Designing a nanobody against a DUF3887 protein

Our target is a DUF3887 domain-containing protein from Deinococcus wulumuqiensis, possibly just one domain of it.

The target sequence is: MAGLALAGCAPRASQTQAALPVTPLGEPEYRALIAPFSEDLQALGVQVERASVYRYTGTAPDAFAQATREFYQRYPGFCPLQGGFFAAENRPVFLTLAARGTEIRGFVYDQAERPRLPFAYFEGRSRETLGPAVCPPREGR

We start from this 113-residue nanobody: QVQLVESGGGLVQPGRSLRLSCAASGYHSGFLYMAWYRQAPGKQRELVASITIVGSTNYADSVKGRFTISRDNGKNTVYLQMNSLKPEDTAVYYCNVGGGSYWGQGTQVTVSS

Structure prediction before any mutation:
Amino acid sequence: MAGLALAGCAPRASQTQAALPVTPLGEPEYRALIAPFSEDLQALGVQVERASVYRYTGTAPDAFAQATREFYQRYPGFCPLQGGFFAAENRPVFLTLAARGTEIRGFVYDQAERPRLPFAYFEGRSRETLGPAVCPPREGR
Amino acid sequence: QVQLVESGGGLVQPGRSLRLSCAASGYHSGFLYMAWYRQAPGKQRELVASITIVGSTNYADSVKGRFTISRDNGKNTVYLQMNSLKPEDTAVYYCNVGGGSYWGQGTQVTVSS
Repeated sequence: MAGLALAGCAPRASQTQAALPVTPLGEPEYRALIAPFSEDLQALGVQVERASVYRYTGTAPDAFAQATREFYQRYPGFCPLQGGFFAAENRPVFLTLAARGTEIRGFVYDQAERPRLPFAYFEGRSRETLGPAVCPPREGR
Repeated sequence: QVQLVESGGGLVQPGRSLRLSCAASGYHSGFLYMAWYRQAPGKQRELVASITIVGSTNYADSVKGRFTISRDNGKNTVYLQMNSLKPEDTAVYYCNVGGGSYWGQGTQVTVSS
């Protein structure tokens, strides 16, 4: 599972869609993306353990929509939990979470750092199973 | 299983105030995101205000300075204080929690002389 996500290599074209063109980014860019949500995540009982951070290098005008679709397809056994926009005045940042038991997967997208268009997928754990007891299947379970 | 109970809507005169409440049950943890949306007849549902689990807020321009969102995390409850109401605030107001995952049935607010 680790590395699957991985650096610079978003989901495969084997599902009839091309891999996203990305450049891997590092810890400073991760900190800029996720740090604004650290207190919110801690209040929810979520600890982030690992992240992969990328810059979109393609030419599609809808990089956010493409990265979001990749997130939902990347973790087929995970139940969508909750998300939202955390808007500062000039900084619309999208954060969403999915879970399998106490395993957490997250997605963050911040368009404010042009031309870099950075986004991240992250992995972590929660202290408790979050959300309702039953989740609708995403993969025909 | 998750239930949202909205209250506080009604008919009021322009310039008056209302306070909406929405209590969430059937969910074990807090919600990262709680919000109020509204929908007027013939229009799309629009965000009115949102608040995060640590209290960071966002408002639609049309209500900024007049409406205040707040929450009580111990009760999983979100509030909307609506001051200086105008006829254009007339709508069904919906509670939303979990970033679009859970919606209330709505409460009518009518601002009319």

Numbering runs sequentially along each chain, not by an antibody scheme. The site on the target combines a helical face with acidic E39 and D40 and nonpolar L41, A43 and L44; strands carrying P80 to F86, L95 and L97; and a loop from E128 to A133. The nanobody's CDR1 reaches that loop, the strands and the helix, CDR2 lies mainly against the helix, and CDR3 meets the strand backbone.

The structures and effects on binding here are a prediction model's presumably reasonable guesses, and none has been measured. Each design makes substitutions in the parent, the best nanobody so far.

Design 1. We begin with Y27N+I53Y. In CDR1, Y27 hydrogen-bonds to the target's Q82 and rests on G131 and P132; in CDR2, I53 sits against the target's D40, A43 and L44. Predicted binding is greatly reduced, with no reliable pose. Asparagine may be too small to replace the ring, or tyrosine too bulky for the helix face.

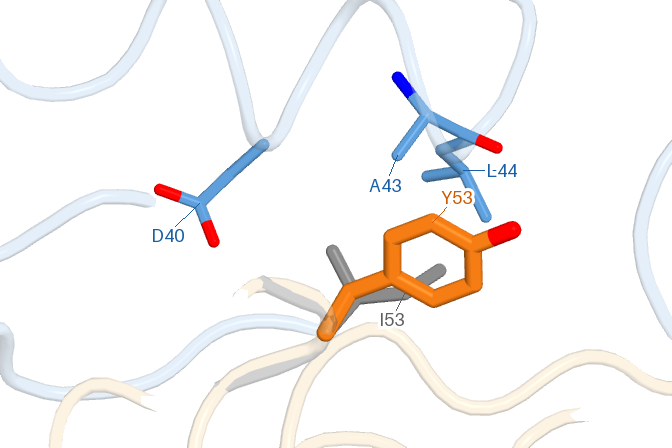
I53Y is overlaid on the parent's pose near target D40, A43 and L44, with the old side chain gray, the new one orange and target residues blue. Here and below, any dashes link polar atoms that lie close in one sampled model; the text counts only contacts that most of the models share.

Design 2. Y27W+G98D enlarges the same ring and gives a side chain to G98 in CDR3, which only grazes the target's Q82 and G83. The pair is computed to be highly unfavorable, and the placement becomes uncertain. Tryptophan lacks the tyrosine hydroxyl, while aspartate may crowd the strand.

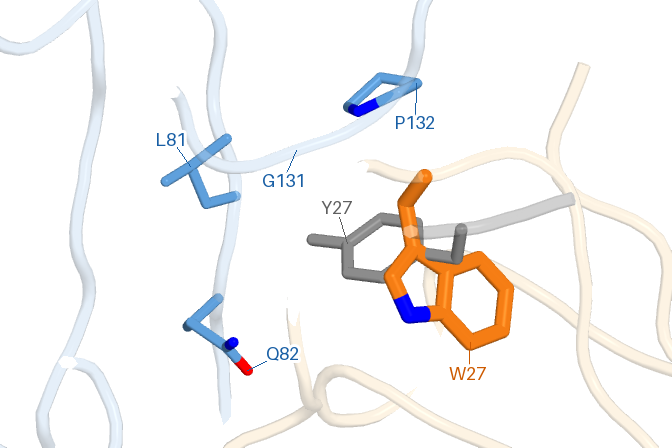
Y27W is shown with target L81, Q82, G131 and P132.

Design 3. Next comes Y27S+V54P. Besides Y27, this replaces V54 of CDR2, which touches the target's E39 and D40 and hydrogen-bonds to D40 through its backbone. Computed binding goes down sharply, leaving no dependable pose. Serine gives up the ring's surface and proline has no backbone NH to donate, so either could be responsible.

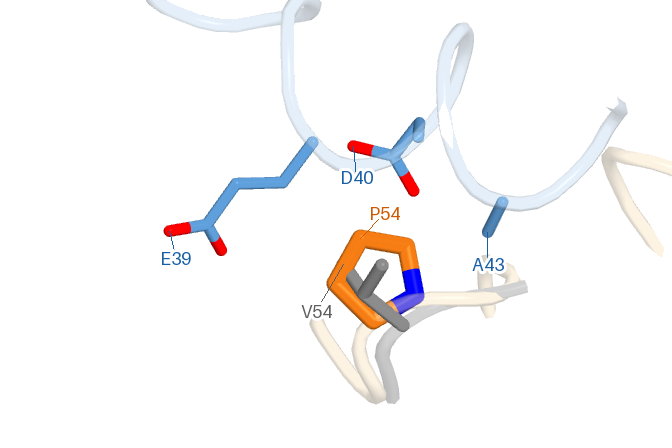
V54P is overlaid on the parent's pose near target E39, D40 and A43.

Design 4. In S29I+T52Y, the outgoing serine of CDR1 touches the target's L130, and the threonine of CDR2 hydrogen-bonds to its D40 and contacts F86. The combination is expected to hurt badly. The model cannot settle on a complex, perhaps because one of the larger side chains does not fit.

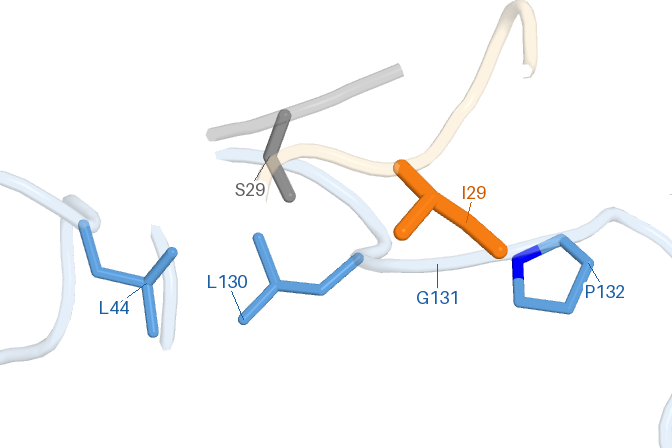
S29I is overlaid on the parent's pose near target L44, L130, G131 and P132.

Design 5. T52F+V54R changes two CDR2 residues that face the target's D40, with T52 also meeting F86 and V54 meeting E39. Predicted binding is improved, and this becomes the parent. F52 trades its predecessor's hydrogen bond for packing among the target's F37, D40 and F86. R54 keeps the backbone bond to D40, reaches A43 and forms a salt bridge with E39. The binder's L32 also gains contact with target L41. Aromatic packing and charge pairing are both plausible contributors.

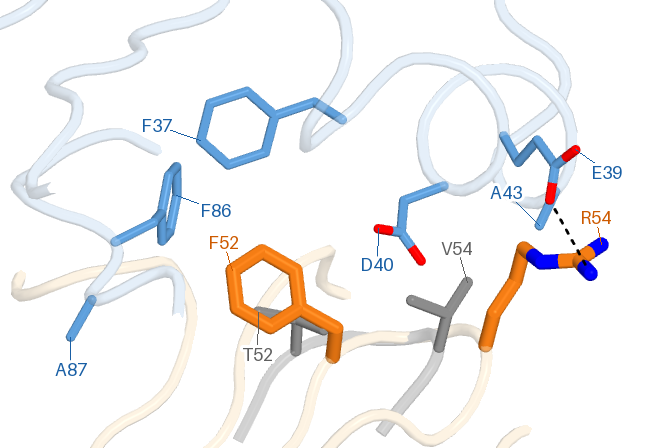
V54R and T52F are shown with target F37, E39, D40, A43 and F86.

Design 6. Now consider Y27R+F31M+F52Q+I53T. In this parent, Y27 hydrogen-bonds to the target's Q82 and L81 backbone while packing on L81, G131 and P132. F31 brushes Q82, F52 meets F37, D40 and F86, and I53 lies on the helix. The set is predicted to be very harmful, and no credible pose emerges. Making so much of the packing surface polar is a likely cause.

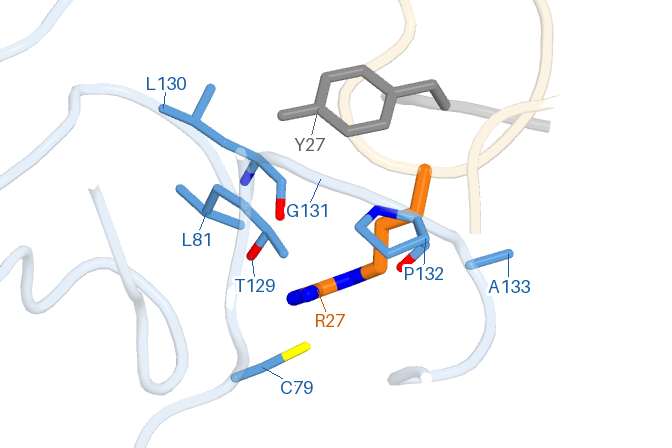
Y27R is overlaid on the parent's pose near target L81, G131, P132 and A133.

Design 7. F52L+R54K replaces the ring beside the target's F37 and F86 and the arginine paired with its E39. Computed binding goes down. L52 and K54 touch the same target residues as before, but the salt bridge disappears. The binder's L32 also leaves target L41 and L44 for L95. Those losses may outweigh the new contacts, and a positive charge alone does not appear to secure the bridge.

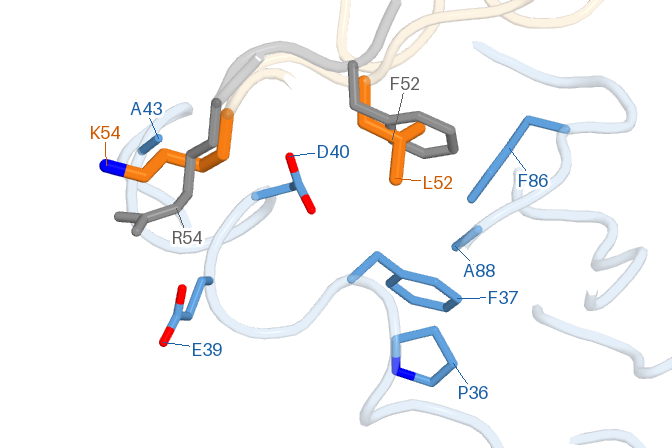
F52L and R54K are shown with target F37, E39, D40, A43 and F86.

Design 8. G26T+G99A replaces glycines that make backbone-to-backbone hydrogen bonds, G26 with the target's A133 and G99 with its G84. Predicted binding is severely reduced, and the nanobody has no well-defined position. Glycine permits close approach and unusual backbone angles, which one or both sites may need.

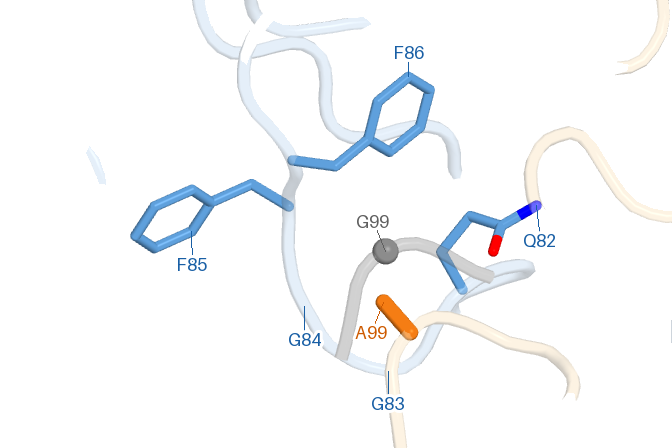
G99A is shown with target Q82 through F86.

Design 9. Y27R+F31L stays within CDR1, changing the tyrosine between the target's L81 and P132 and the phenylalanine that skims Q82. This is computed to be strongly unfavorable, with no trustworthy pose. Since F31 contributes little contact, suspicion falls on losing Y27, although F31 could help shape the loop.

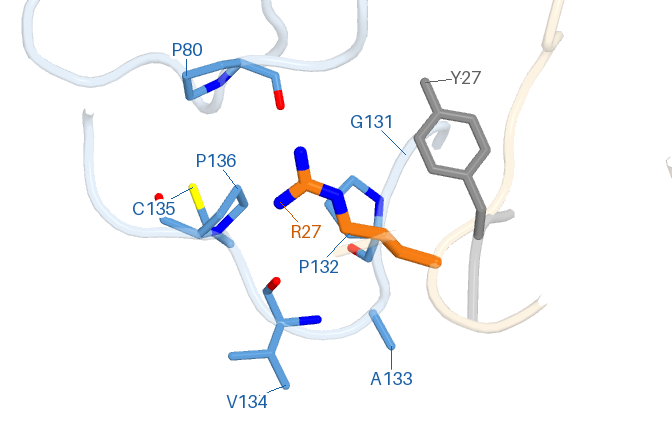
Y27R is overlaid on the parent's pose near target P80 and G131 through P136.

Design 10. We turn to L32V+Y33E+G98L+Y102S. L32 nestles among the target's D40, L41, L44 and Q82, and Y33 rests on its F86. In CDR3, G98 and Y102 hydrogen-bond to the backbone of target G83 and L81, respectively. Computed binding goes down steeply, and the pose is unresolved. Lost nonpolar packing and crowding at the strand are both possible, but we cannot assign the blame.

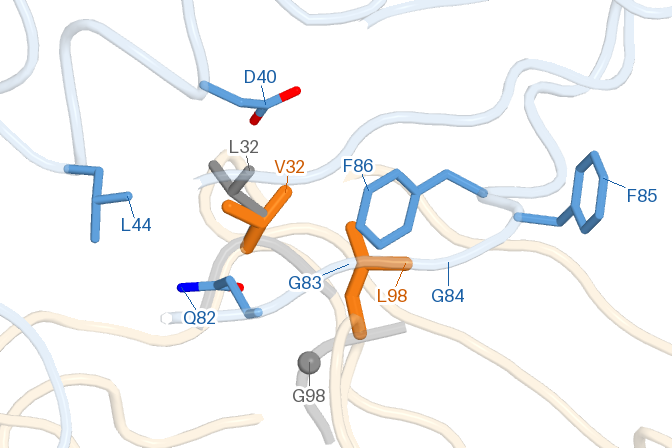
L32V and G98L are overlaid on the parent's pose near target D40, L44 and Q82 through F86.

Design 11. Y27H+Y102Q replaces tyrosines that both hydrogen-bond to the target's L81 backbone. The change is expected to hurt greatly, and the model finds no convincing placement. Both replacements can form hydrogen bonds, but they may lack the necessary reach or packing surface.

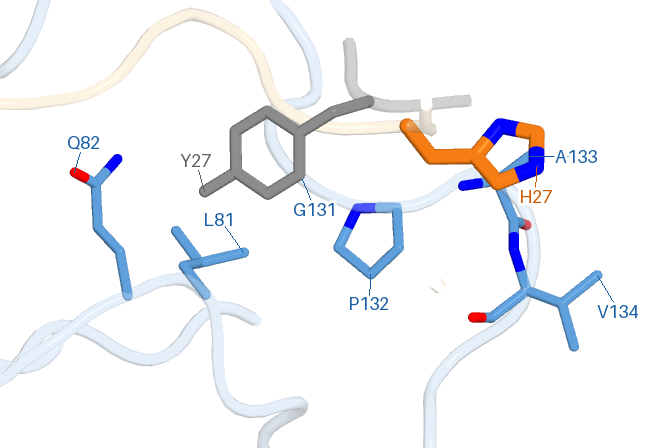
Y27H is overlaid on the parent's pose near target L81, Q82, G131 and P132.

Design 12. F52T+Y102K restores threonine where F52 meets the target's F37, D40 and F86, and removes the tyrosine bonded to its L81. The pair is predicted to be helpful, so we carry it forward. T52 touches only F86, K102 has no persistent partner, and the pose shifts. The binder's H28 gains contact with target T129 and A133, and S29 bonds backbone to backbone with G131, while Y27 and G30 lose their bonds to target Q82. The substituted residues' own contacts do not explain the gain; a closer fit to the target loop might.

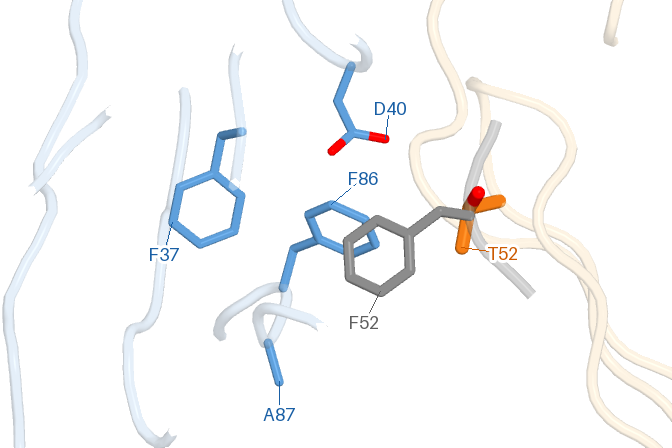
F52T is shown with target F37, D40, F86 and A87.

Design 13. Next is L32I+R54V. Here L32 packs against the target's L44, F86 and L97 and bonds through its backbone to Q82. R54 forms salt bridges with target E39 and D40 and hydrogen-bonds to the P36 backbone. Predicted binding is greatly reduced, without a reliable pose. This parent's shifted arrangement may depend on those charge pairs, on leucine's shape, or on both.

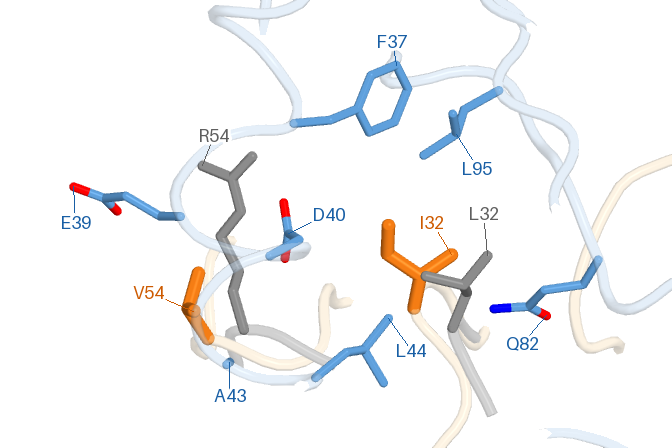
L32I and R54V are shown with target E39, D40, L44, Q82 and L95.

Design 14. S29G+Y33M+G100N+K102Y spans CDR1 and CDR3. S29 has a backbone bond to the target's G131, and Y33 packs on its F86 and bonds through the backbone to Q82. Neither G100 nor K102 has a lasting target contact. Predicted binding is improved, giving us a new parent in another shifted pose. N100 hydrogen-bonds to the backbone of target G83 and F85 and packs on G84. Y102 regains its bond to L81, M33 stays on F86, and G29 only brushes L130. The binder's Y27 and G30 also recover their bonds to target Q82. Fuller hydrogen bonding along the strand is a likely explanation, though no substitution is isolated.

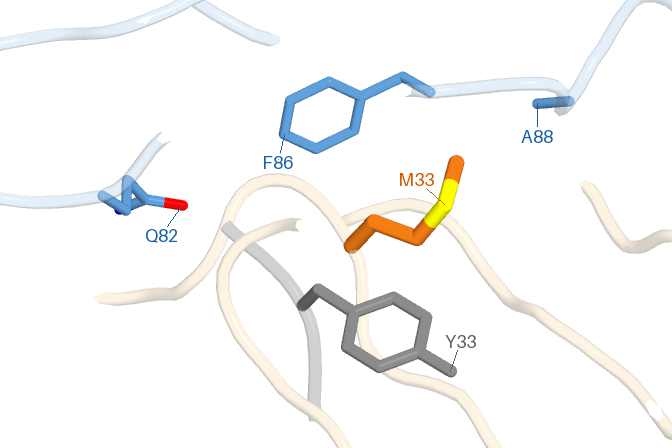
Y33M is shown with target Q82, F86 and A88.

Design 15. We try L32I+R54V on this parent, where L32 touches the target's D40, L41, L44, Q82 and F86, and R54 forms a salt bridge with E39. Predicted binding is essentially unchanged, so the parent stays. I32 keeps contact with D40, Q82 and F86, and V54 makes a backbone bond to D40. The binder's Y27 and G30 lose hydrogen bonds, while T52 gains one to target D40. The contrast with design 13 suggests that the added CDR3 contacts make these positions more forgiving.

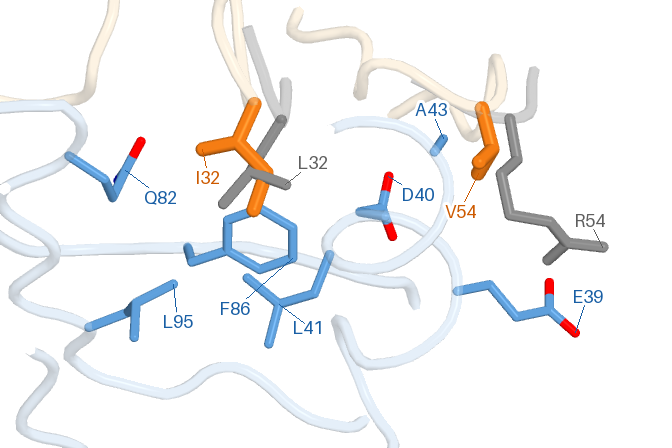
L32I and R54V are shown with target E39, D40, L41, Q82 and F86.

Design 16. H28R+R54V changes the arginine paired with the target's E39 and a CDR1 histidine that hydrogen-bonds to its E128 and, through the backbone, to G131. This is predicted to be harmless but no better, and is not kept. R28 lies on target T129 and L130 and preserves the G131 bond, while V54 still touches E39 and D40. Neither the E128 bond nor the salt bridge seems essential here.

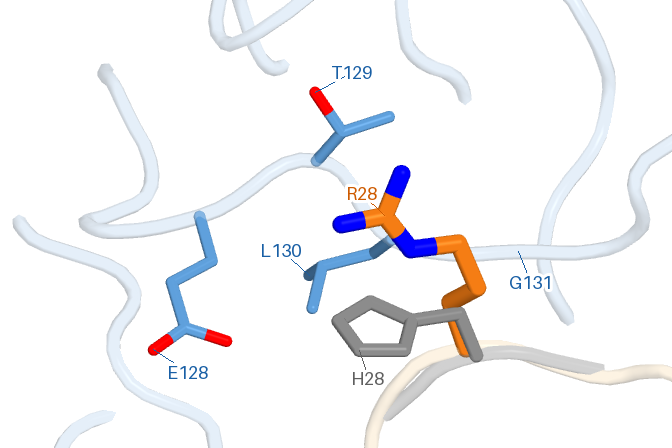
H28R is shown with target E128 through G131.

Design 17. In G30I+G99R, the first glycine has a backbone bond to the target's Q82, and the second lightly touches G83 through F86. Computed binding goes down a long way. I30 keeps its bond, and R99 packs against target G83 and F94, but the binder's G98 and N100 both lose their backbone bonds to G83. L32 also loses target L41. A side chain at 99 may push CDR3 off the strand, which would fit design 8 too.

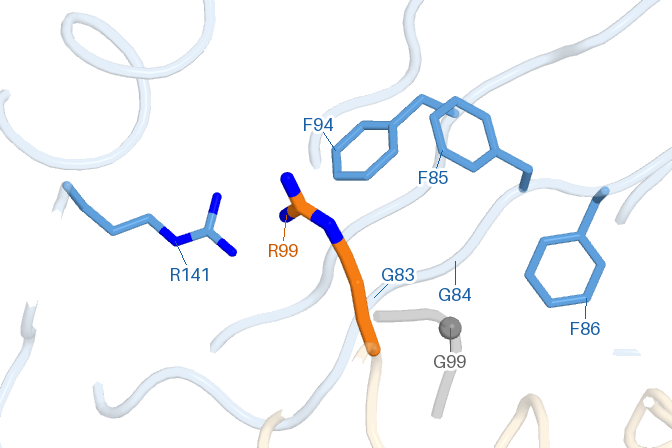
G99R is shown with target G83 through F86, F94 and R141.

Design 18. H28R+L32I pairs the histidine beside the target's E128 with the leucine between its helix and strand. The combination is computed to be about neutral, and we keep the parent. R28 again meets target T129 and L130 and holds the backbone bond to G131. I32 packs on D40, L44 and F86 and retains the backbone bond to Q82. Preserving those backbone bonds and much of the packing probably accounts for the tolerance.

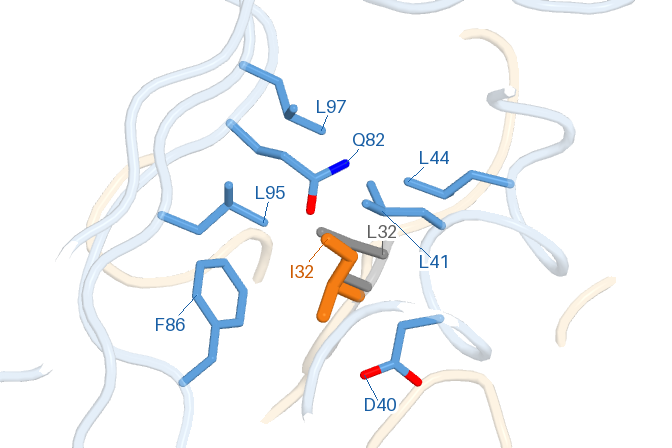
L32I is shown with target D40, L41, L44, Q82 and F86.

The best overall is design 14, with a confidently modelled interface and predicted binding far better than at the start. Its net changes are S29G+Y33M+V54R+G100N.

Its sequence is: QVQLVESGGGLVQPGRSLRLSCAASGYHGGFLMMAWYRQAPGKQRELVASITIRGSTNYADSVKGRFTISRDNGKNTVYLQMNSLKPEDTAVYYCNVGGNSYWGQGTQVTVSS

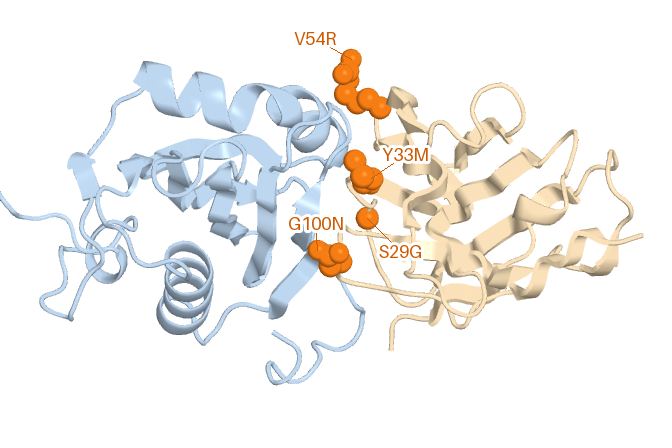
The final complex has the target in pale blue, the binder in pale orange and side chains that differ from the start as orange spheres.

So what does this target want? The predictions favor a binder that hydrogen-bonds along its L81 to F85 strand, using the backbone of G30, L32 and G98 together with N100, S101 and Y102. They also favor tyrosine at binder position 27, packed against target L81, G131 and P132, with the backbone of G26 and H28 holding the target loop. Every design replacing Y27 has much poorer predicted binding, though each carries other substitutions too.

Nonpolar side chains suit binder positions 32 and 53, against the target helix, and methionine or tyrosine at 33 covers target F86. Threonine at 52 suffices. Arginine at 54 complements target E39, although the best design tolerates valine there, as it does arginine at 28 and isoleucine at 32.

The predictions argue against proline at binder position 54 and against adding side chains at G26, G30, G98 or G99, again on evidence from combined substitutions. Above all, they favor keeping the binder's backbone close to the target's strand and loop.